# Reshaping a nanobody against a Flavobacteriales nucleotidyltransferase domain-containing protein

Target sequence: MSQVKMESIWQHELVLPYILNELRRKIEDITPVRKIVLYGSRARTPIENWEKLNGKDWDVVIICDFPITNTHIWTRDLNYHIDLLVTTQEKINHFEKRNVPLLELFPTNKLEITKIKTYGKHI

Starting nanobody: EVQLVESGGGLVQPGGSLRLSCAASGRTSSLGAMAWYRQAPGKGRELVAGILKYDITNYADSVKGRFTISRDNAKNTLYLQMNSLRPEDTAVYYCAARLSGRRPRNPLDPDSMDYWGQGTLVTVSS

The predicted pose of the binder on its target:
Amino acid sequence: MSQVKMESIWQHELVLPYILNELRRKIEDITPVRKIVLYGSRARTPIENWEKLNGKDWDVVIICDFPITNTHIWTRDLNYHIDLLVTTQEKINHFEKRNVPLLELFPTNKLEITKIKTYGKHI
Amino acid sequence: EVQLVESGGGLVQPGGSLRLSCAASGRTSSLGAMAWYRQAPGKGRELVAGILKYDITNYADSVKGRFTISRDNAKNTLYLQMNSLRPEDTAVYYCAARLSGRRPRNPLDPDSMDYWGQGTLVTVSS
Repeated sequence: MSQVKMESIWQHELVLPYILNELRRKIEDITPVRKIVLYGSRARTPIENWEKLNGKDWDVVIICDFPITNTHIWTRDLNYHIDLLVTTQEKINHFEKRNVPLLELFPTNKLEITKIKTYGKHI
Repeated sequence: EVQLVESGGGLVQPGGSLRLSCAASGRTSSLGAMAWYRQAPGKGRELVAGILKYDITNYADSVKGRFTISRDNAKNTLYLQMNSLRPEDTAVYYCAARLSGRRPRNPLDPDSMDYWGQGTLVTVSS
């Protein structure tokens, strides 16, 4: 991969399909997935500015009815770093009350809704 | 159908180690989860450790750092390495397994398990 050329590809075009399709499917083989959210810099930053975040961690929470530890088996060996927490709604409720910015990707992909509104759209 | 047979129990002094084995036979490729439970005399059955799809493991707090669950897929055998044993670890240890098509909310809920072994006794006493 050319460093210049491949680095100009939007990193989220690689990471989001992994999170929403492959990672979700692997976890659903164990226990139902209730919600997937981003936190950290990508939850605080409009998607049009995410290219400035290339190389930074992807902070992901997956909410299930059963917490899963040892999640690095799904995040190691990637060309990007996902800081993954798989936990329960009860454990995350405390953080949501503190108004920590969260961006829901599943079951409602608020990023896609925002993109549609932002770009107006593509005739 | 699946059969589970435990072995490796016995008498051991506090601080000692044992390795339990659970040999699975039959249609073992259909299993999605396996776990060890234990039942002390007069007590309820409790989870010790489970191993799920993708080798995701989960341990009861009382055994974390002392016990290690593992499996050998070539031998269709589940193991429980028990180190630093304590008298309160005395119990009959049961191997259990669940078919892969089921996805319960708690994947290590004993009520979700389809197959059980007969158990192996572990006694920790001086």

The target site combined a charged helical stretch (Lys26, Glu28, Asp29), hydrophobic residues (Ile30, Ile73, Trp74) and a loop running from Phe66 to Asn70. The nanobody approached it through its CDR2 and CDR3 loops. Numbering is sequential along each chain and follows no antibody scheme.

All structures and binding outcomes here were computed rather than measured. Each mutant was built on and compared with the best design so far, the baseline.

## Ile56Met/Thr57Gln/Pro107Ile

Binder Ile56 nestled against target Ile30, Ile68, Ile73 and Trp74, Thr57 grazed target Thr69, and Pro107 met target Ile30 and Phe66. The replacements weakened predicted binding and were dropped. No reliable pose emerged to show which was responsible.

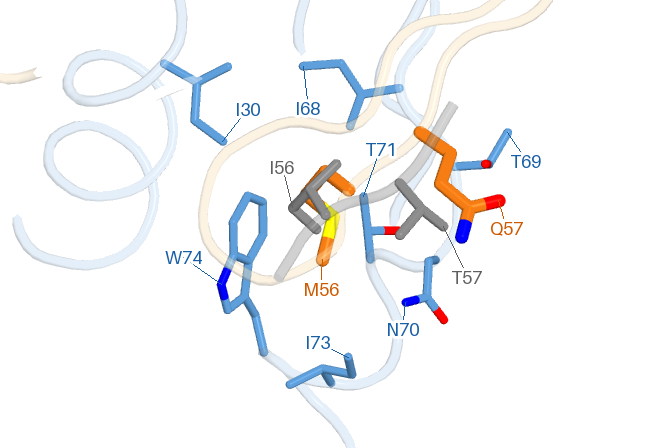
Ile56Met and Thr57Gln near target Ile30, Thr69 and Trp74, with old side chains gray, new ones orange and target residues blue. Each close-up shows one of several predicted models, with close polar atoms joined by dashes; some don't hold up in repeat predictions, and the text doesn't count them.

## Leu52Phe/Arg103Leu/Arg105Glu

Leu52 touched target Ile30 and Phe66, while Arg103 and Arg105 formed salt bridges with target Asp29 and Asp65, respectively. Following these replacements, the complex showed impaired predicted binding, and the baseline stood. The pose was uncertain, but losing positive charge beside acidic residues may have hurt.

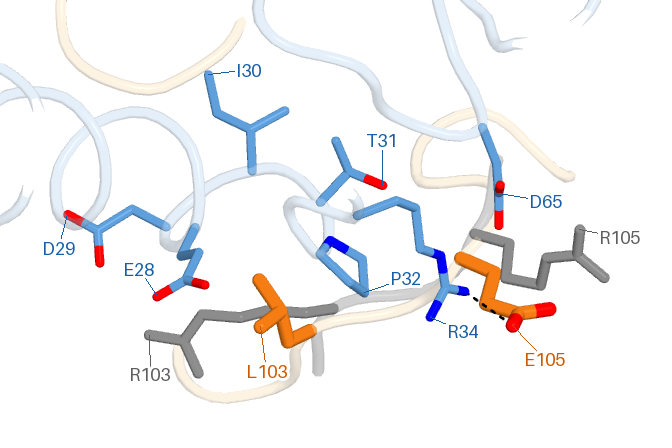
Arg103Leu and Arg105Glu near target Glu28, Asp29 and Asp65.

## Ile56Ala

Ile56 lay among the target's Ile30, Ile68, Ile73 and Trp74. Once alanine was introduced, the nanobody became a far tighter predicted binder and the new baseline.

Ala56 reached only target Ile68 and Trp74, but its neighbors gained backbone hydrogen bonds: Tyr54 to target Trp74, and Thr57 to target Thr69. The smaller side chain probably let CDR2 settle closer.

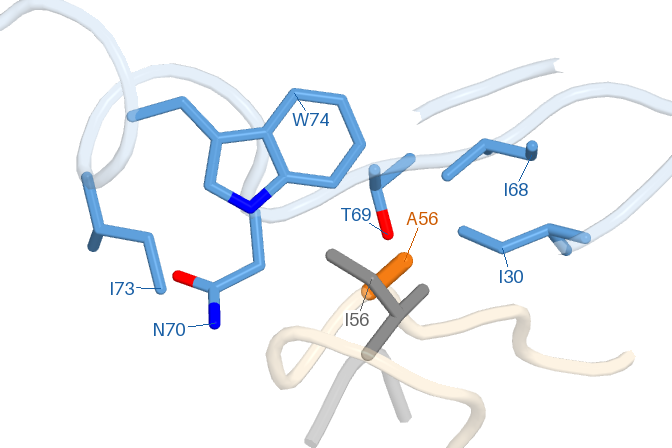
Ile56Ala near target Ile68, Thr69 and Trp74.

## Asp114Ala

Asp114, in CDR3, had no lasting target contact. Its replacement was worth a look because it left predicted binding about the same, and it was not kept. Alanine made no steady contact either, and binder Lys53 lost its salt bridge to target Asp29 without evident cost.

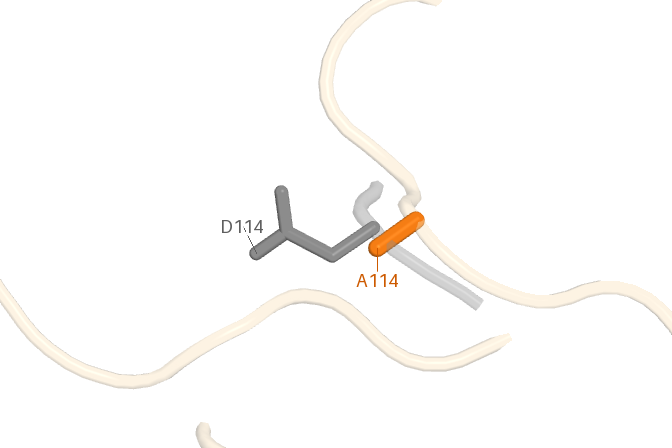
Asp114Ala, with no target residue close enough to draw.

## Lys53Arg/Asp55Glu/Arg103Ser/Pro107Leu

Lys53 paired with target Asp29, and Asp55's backbone hydrogen-bonded to target Asn70. Arg103 engaged target Glu28 and Asp29, and Pro107 touched target Thr31 and Phe66. The replacements greatly weakened predicted binding and were discarded. With no dependable pose, the cause remained unresolved.

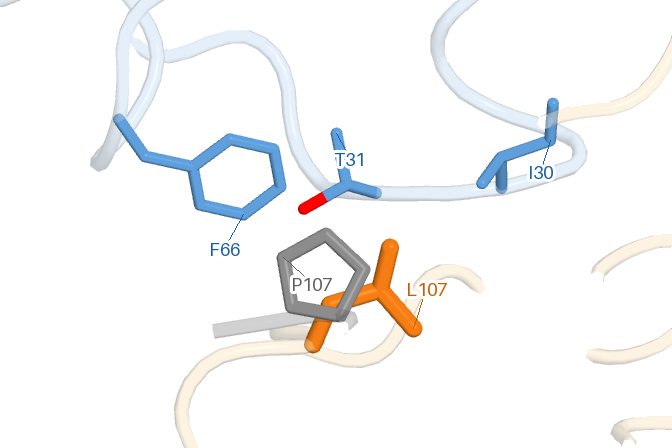
Pro107Leu near target Ile30, Thr31 and Phe66.

## Arg103His

Arg103 rested against target Asp29 and hydrogen-bonded to target Glu28's backbone. Following Arg103His, the complex showed impaired modelled binding, so arginine stayed. Histidine bonded to target Asp29's backbone instead. Shorter and mostly neutral, it probably suited this acidic patch less well.

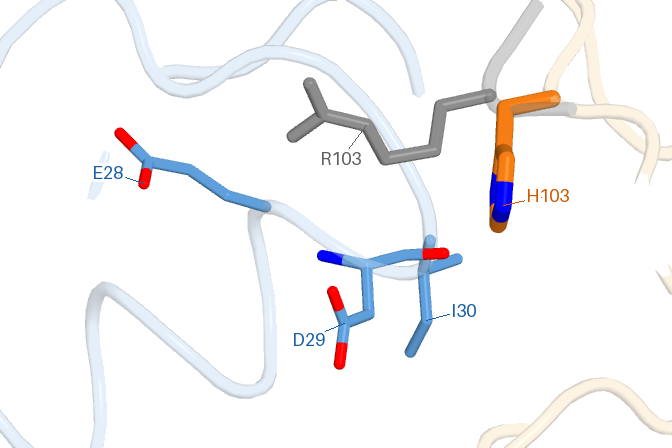
Arg103His near target Glu28, Asp29 and Ile30.

## Ala56Val

Ala56 touched target Ile68 and Trp74. With valine introduced, the nanobody became a weaker predicted binder, and alanine remained. Valine also reached target Ile30, but backbone hydrogen bonds from binder Tyr54 to target Trp74 and from binder Thr57 to target Thr69 disappeared. Even modest bulk seemed to prop the loop away.

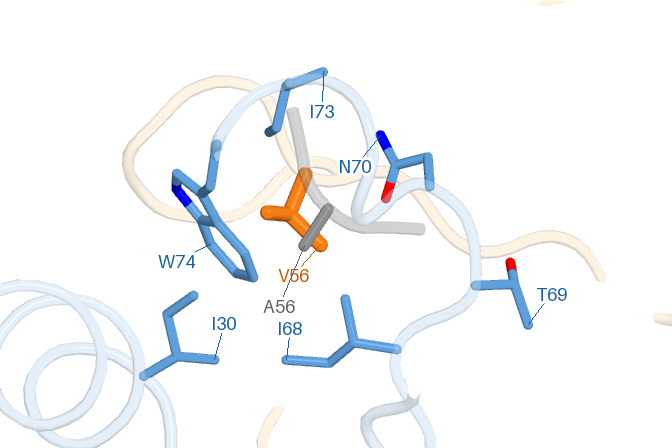
Ala56Val near target Ile30, Ile68 and Trp74.

## Asp55Ile

Asp55 hydrogen-bonded to target Asn70 through its backbone. Asp55Ile deserved attention because it severely impaired predicted binding. The rejected mutant had no reliable pose. Aspartate often stabilizes tight turns, so a branched, hydrophobic replacement may have distorted CDR2.

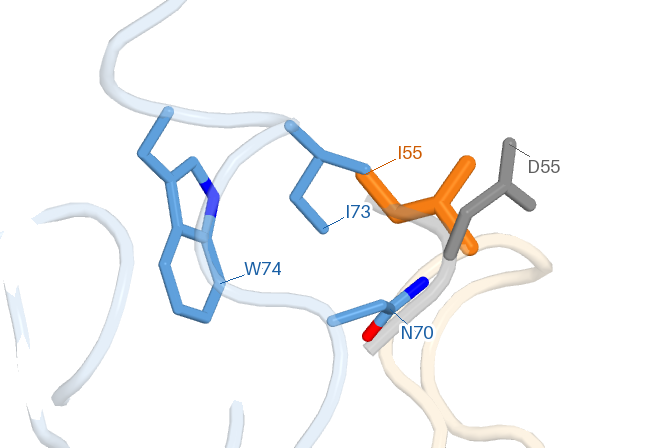
Asp55Ile near target Asn70, Ile73 and Trp74.

## Tyr54Glu

Tyr54 lay against target Lys26, Asp29, Ile30 and Trp74, hydrogen-bonding to Asp29 and Trp74. Tyr54Glu weakened predicted binding and was dropped. Glutamate made a salt bridge with target Lys26 and a hydrogen bond to Trp74, which apparently could not replace the ring's broad contact.

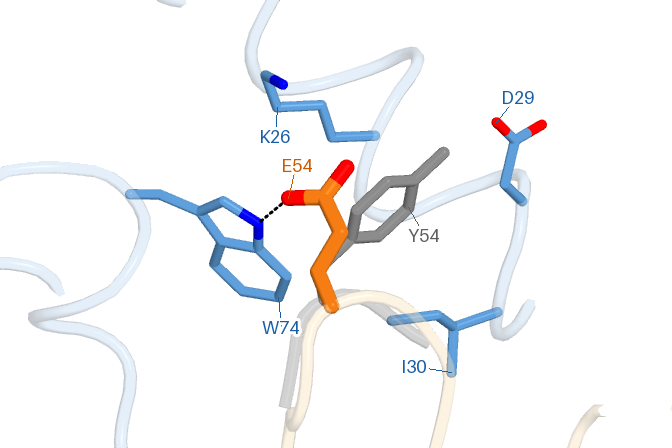
Tyr54Glu near target Lys26, Asp29 and Trp74.

## Leu52Phe/Asn58Tyr/Asp114Ala

Leu52 touched target Ile30, Asn58 met target Phe66 and Pro67's backbone, and Asp114 had no steady partner. Following these replacements, the complex showed improved predicted binding, and all three entered the baseline.

Phe52 spanned target Ile30 and Phe66, and Tyr58 leaned on target Phe66 and Pro67. The added aromatic surface plausibly outweighed some lost contacts at binder Tyr54 and Thr57, though neither ring was tested alone.

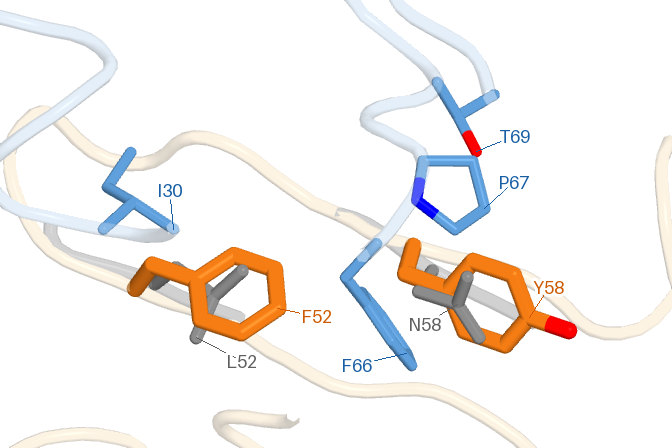
Asn58Tyr and Leu52Phe near target Ile30, Phe66 and Pro67.

## Thr28Ile/Leu31Phe/Ala33Met/Leu99Ser

None of these binder residues, three in CDR1 and one in CDR3, consistently touched the target. Once they were replaced, the nanobody became a tighter predicted binder and took over as the baseline.

The new residues made no steady contact either. Binder Tyr54 regained its backbone bond to target Trp74, and Thr57 traded bonds with target Asn70 for bonds with Thr69. The loops may have shifted indirectly, but the contacts offered no clear explanation.

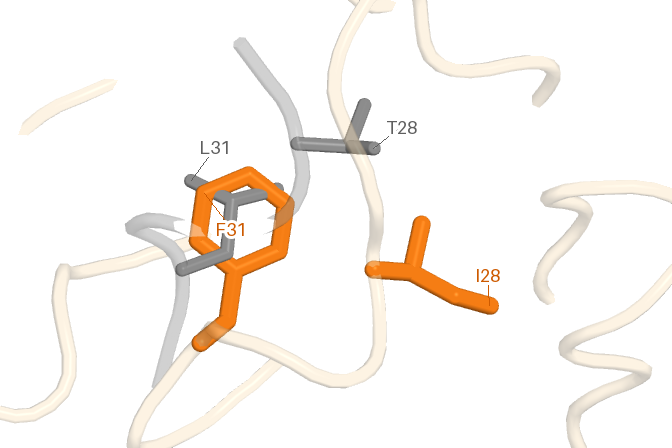
Thr28Ile and Leu31Phe, with the old binder laid onto the new pose and no target residue close enough to draw.

## Pro107Leu

Pro107 sat against target Phe66. Pro107Leu was worth a look because it impaired predicted binding, so proline stayed. Leucine additionally reached target Ile30, but binder Arg103 lost some contact with target Glu28, and Thr57 lost a bond to target Thr69. Proline's rigidity may have helped position CDR3.

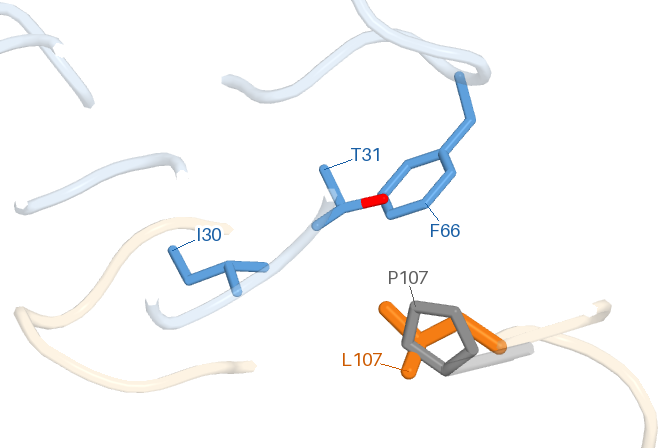
Pro107Leu beside target Ile30, Thr31 and Phe66.

## Lys53Gln/Asp55Met/Ala56Leu/Arg103Ala

Binder Lys53, Asp55 and Ala56 met target Asp29, Asn70 and Trp74, respectively. Arg103 now formed a salt bridge with target Glu28 and lay along Ile30 to Pro32. The replacements sharply weakened predicted binding and were rejected.

Both salt bridges vanished, Met55 had no steady contact, and Leu56 shifted to target Ile30 and Thr71. Lost charge and crowding could both have contributed.

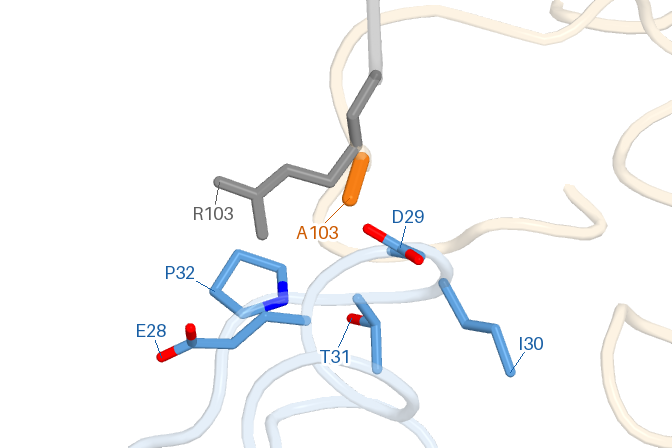
Arg103Ala near target Glu28, Ile30, Thr31 and Pro32.

## Thr57Arg/Tyr58Phe/Leu108Glu

Thr57 hydrogen-bonded to target Thr69, Tyr58 covered target Phe66 and Pro67, and Leu108 also touched Phe66. Following these replacements, the complex showed much poorer predicted binding, and the baseline held.

Arg57 kept the backbone bonds and Phe58 the ring contacts, but Glu108 only brushed target Asp65 and Phe66, and binder Arg103 lost contacts. An acid beside that aromatic and acidic pair was a plausible, unproven culprit.

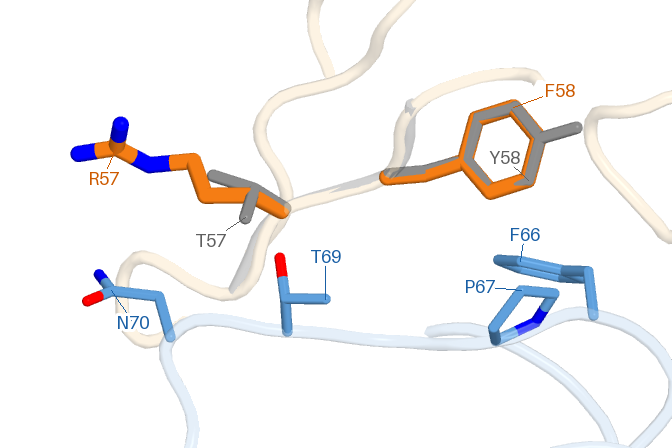
Thr57Arg and Tyr58Phe near target Phe66, Pro67 and Thr69.

## Lys53Asp

Lys53 formed a salt bridge with target Asp29. Once aspartate was introduced, the nanobody became a far weaker predicted binder, so lysine remained. Asp53 hardly reached target Asp29 and Ile30. Since the bridge had earlier been lost harmlessly, repulsion between acids was the likelier cause.

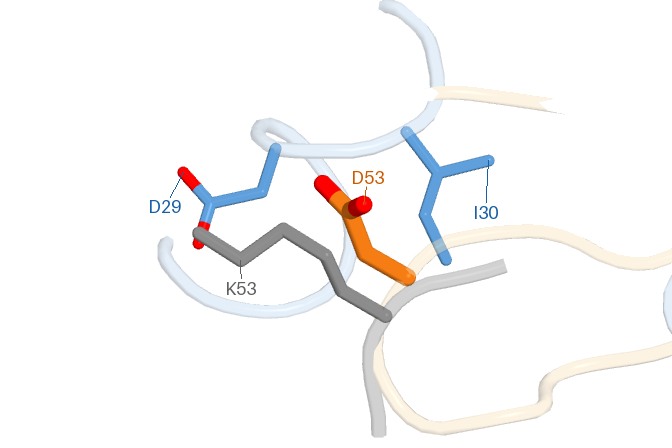
Lys53Asp near target Asp29 and Ile30.

## Tyr54Glu/Ala56Lys/Tyr58Leu

Tyr54 contacted target Lys26, Asp29 and Trp74, Ala56 also touched Trp74, and Tyr58 covered target Phe66 and Pro67. This mutant was notable for greatly impairing predicted binding and was discarded. No trustworthy pose emerged, though removing two rings while crowding position 56 probably disrupted CDR2's fit.

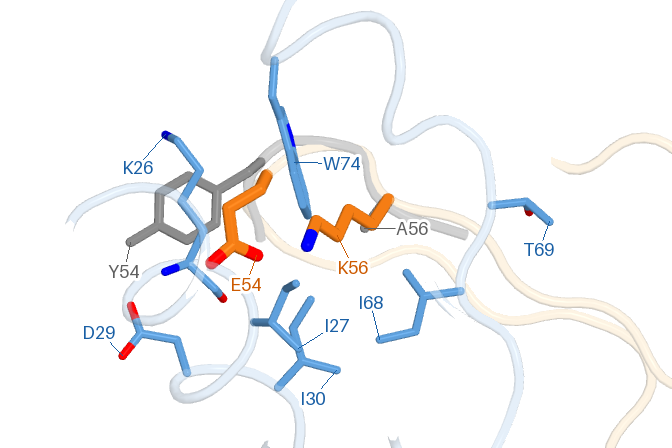
Tyr54Glu and Ala56Lys laid onto the earlier design's pose, near target Lys26, Ile30 and Trp74.

## Thr57Tyr

Thr57 touched target Asn70 and bonded to target Thr69 through both backbone and side chain. Thr57Tyr had essentially no effect on predicted binding and was not adopted. Tyrosine kept the backbone-to-backbone bond and the Asn70 contact, suggesting these mattered more than threonine's hydroxyl.

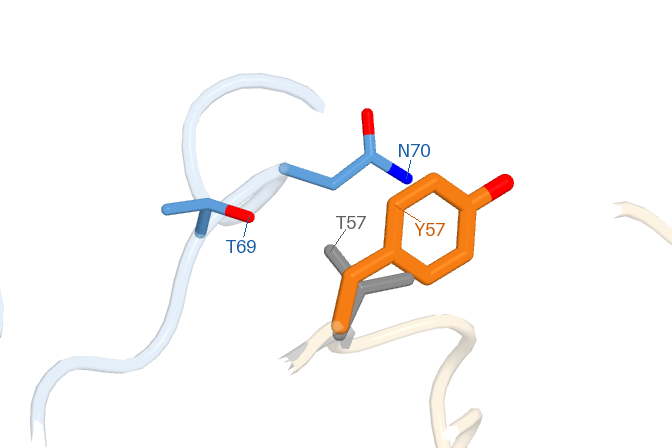
Thr57Tyr near target Thr69 and Asn70.

## Tyr54Arg/Pro107Gly/Leu108Phe

Tyr54 lay across target Lys26, Asp29 and Trp74, while Pro107 and Leu108 met target Phe66. Following these replacements, the complex showed severely impaired predicted binding, leaving the baseline unchanged.

Arg54 paired with target Asp29 in place of binder Lys53 but sat near positively charged target Lys26. Gly107 only grazed target Phe66, while Phe108 kept that contact. Repulsion and a floppier CDR3 were both possible causes.

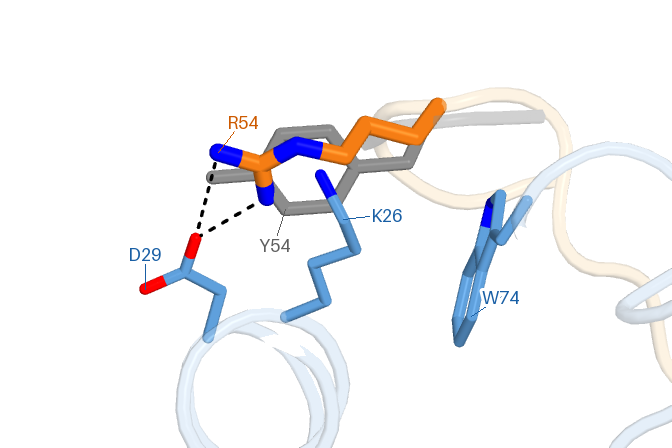
Tyr54Arg near target Lys26, Asp29 and Trp74.

## The final design and what this target wants

The best design carried Thr28Ile/Leu31Phe/Ala33Met/Leu52Phe/Ile56Ala/Asn58Tyr/Leu99Ser/Asp114Ala. It had a confidently modelled interface and far better predicted binding than the starting nanobody.

Final sequence: EVQLVESGGGLVQPGGSLRLSCAASGRISSFGMMAWYRQAPGKGRELVAGIFKYDATYYADSVKGRFTISRDNAKNTLYLQMNSLRPEDTAVYYCAARSSGRRPRNPLDPDSMAYWGQGTLVTVSS

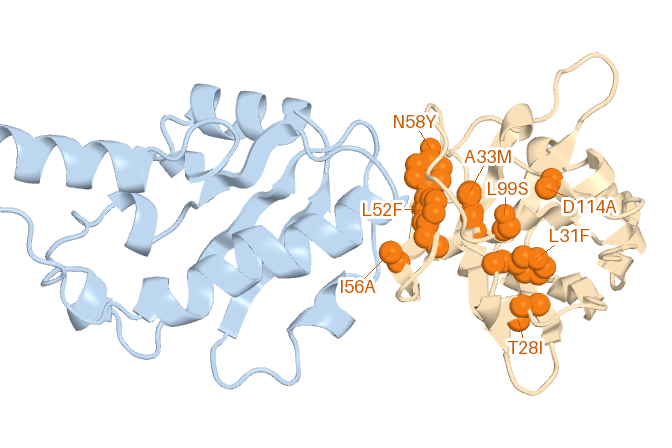
The final complex, with the target pale blue, the binder pale orange and side chains that differ from the start as orange spheres.

The predictions favored a close-fitting CDR2, with a small alanine at 56 against target Trp74 and backbone hydrogen bonds from binder positions 54, 55 and 57. Around that core they favored aromatics: Tyr54 across target Lys26, Asp29 and Trp74, and the jointly introduced Phe52 and Tyr58 around target Phe66. Binder Pro107 and Leu108 completed that hydrophobic cluster, while positive Lys53 and Arg103 faced target Asp29 and Glu28. Position 57 tolerated tyrosine.

Among single replacements, the predictions disfavored acids at 53 or 54, isoleucine at 55, extra bulk at 56, histidine at 103 and leucine at 107. Larger side chains that gained contacts were a poor trade at 56 and 107, where they cost the binder hydrogen bonds with target Thr69.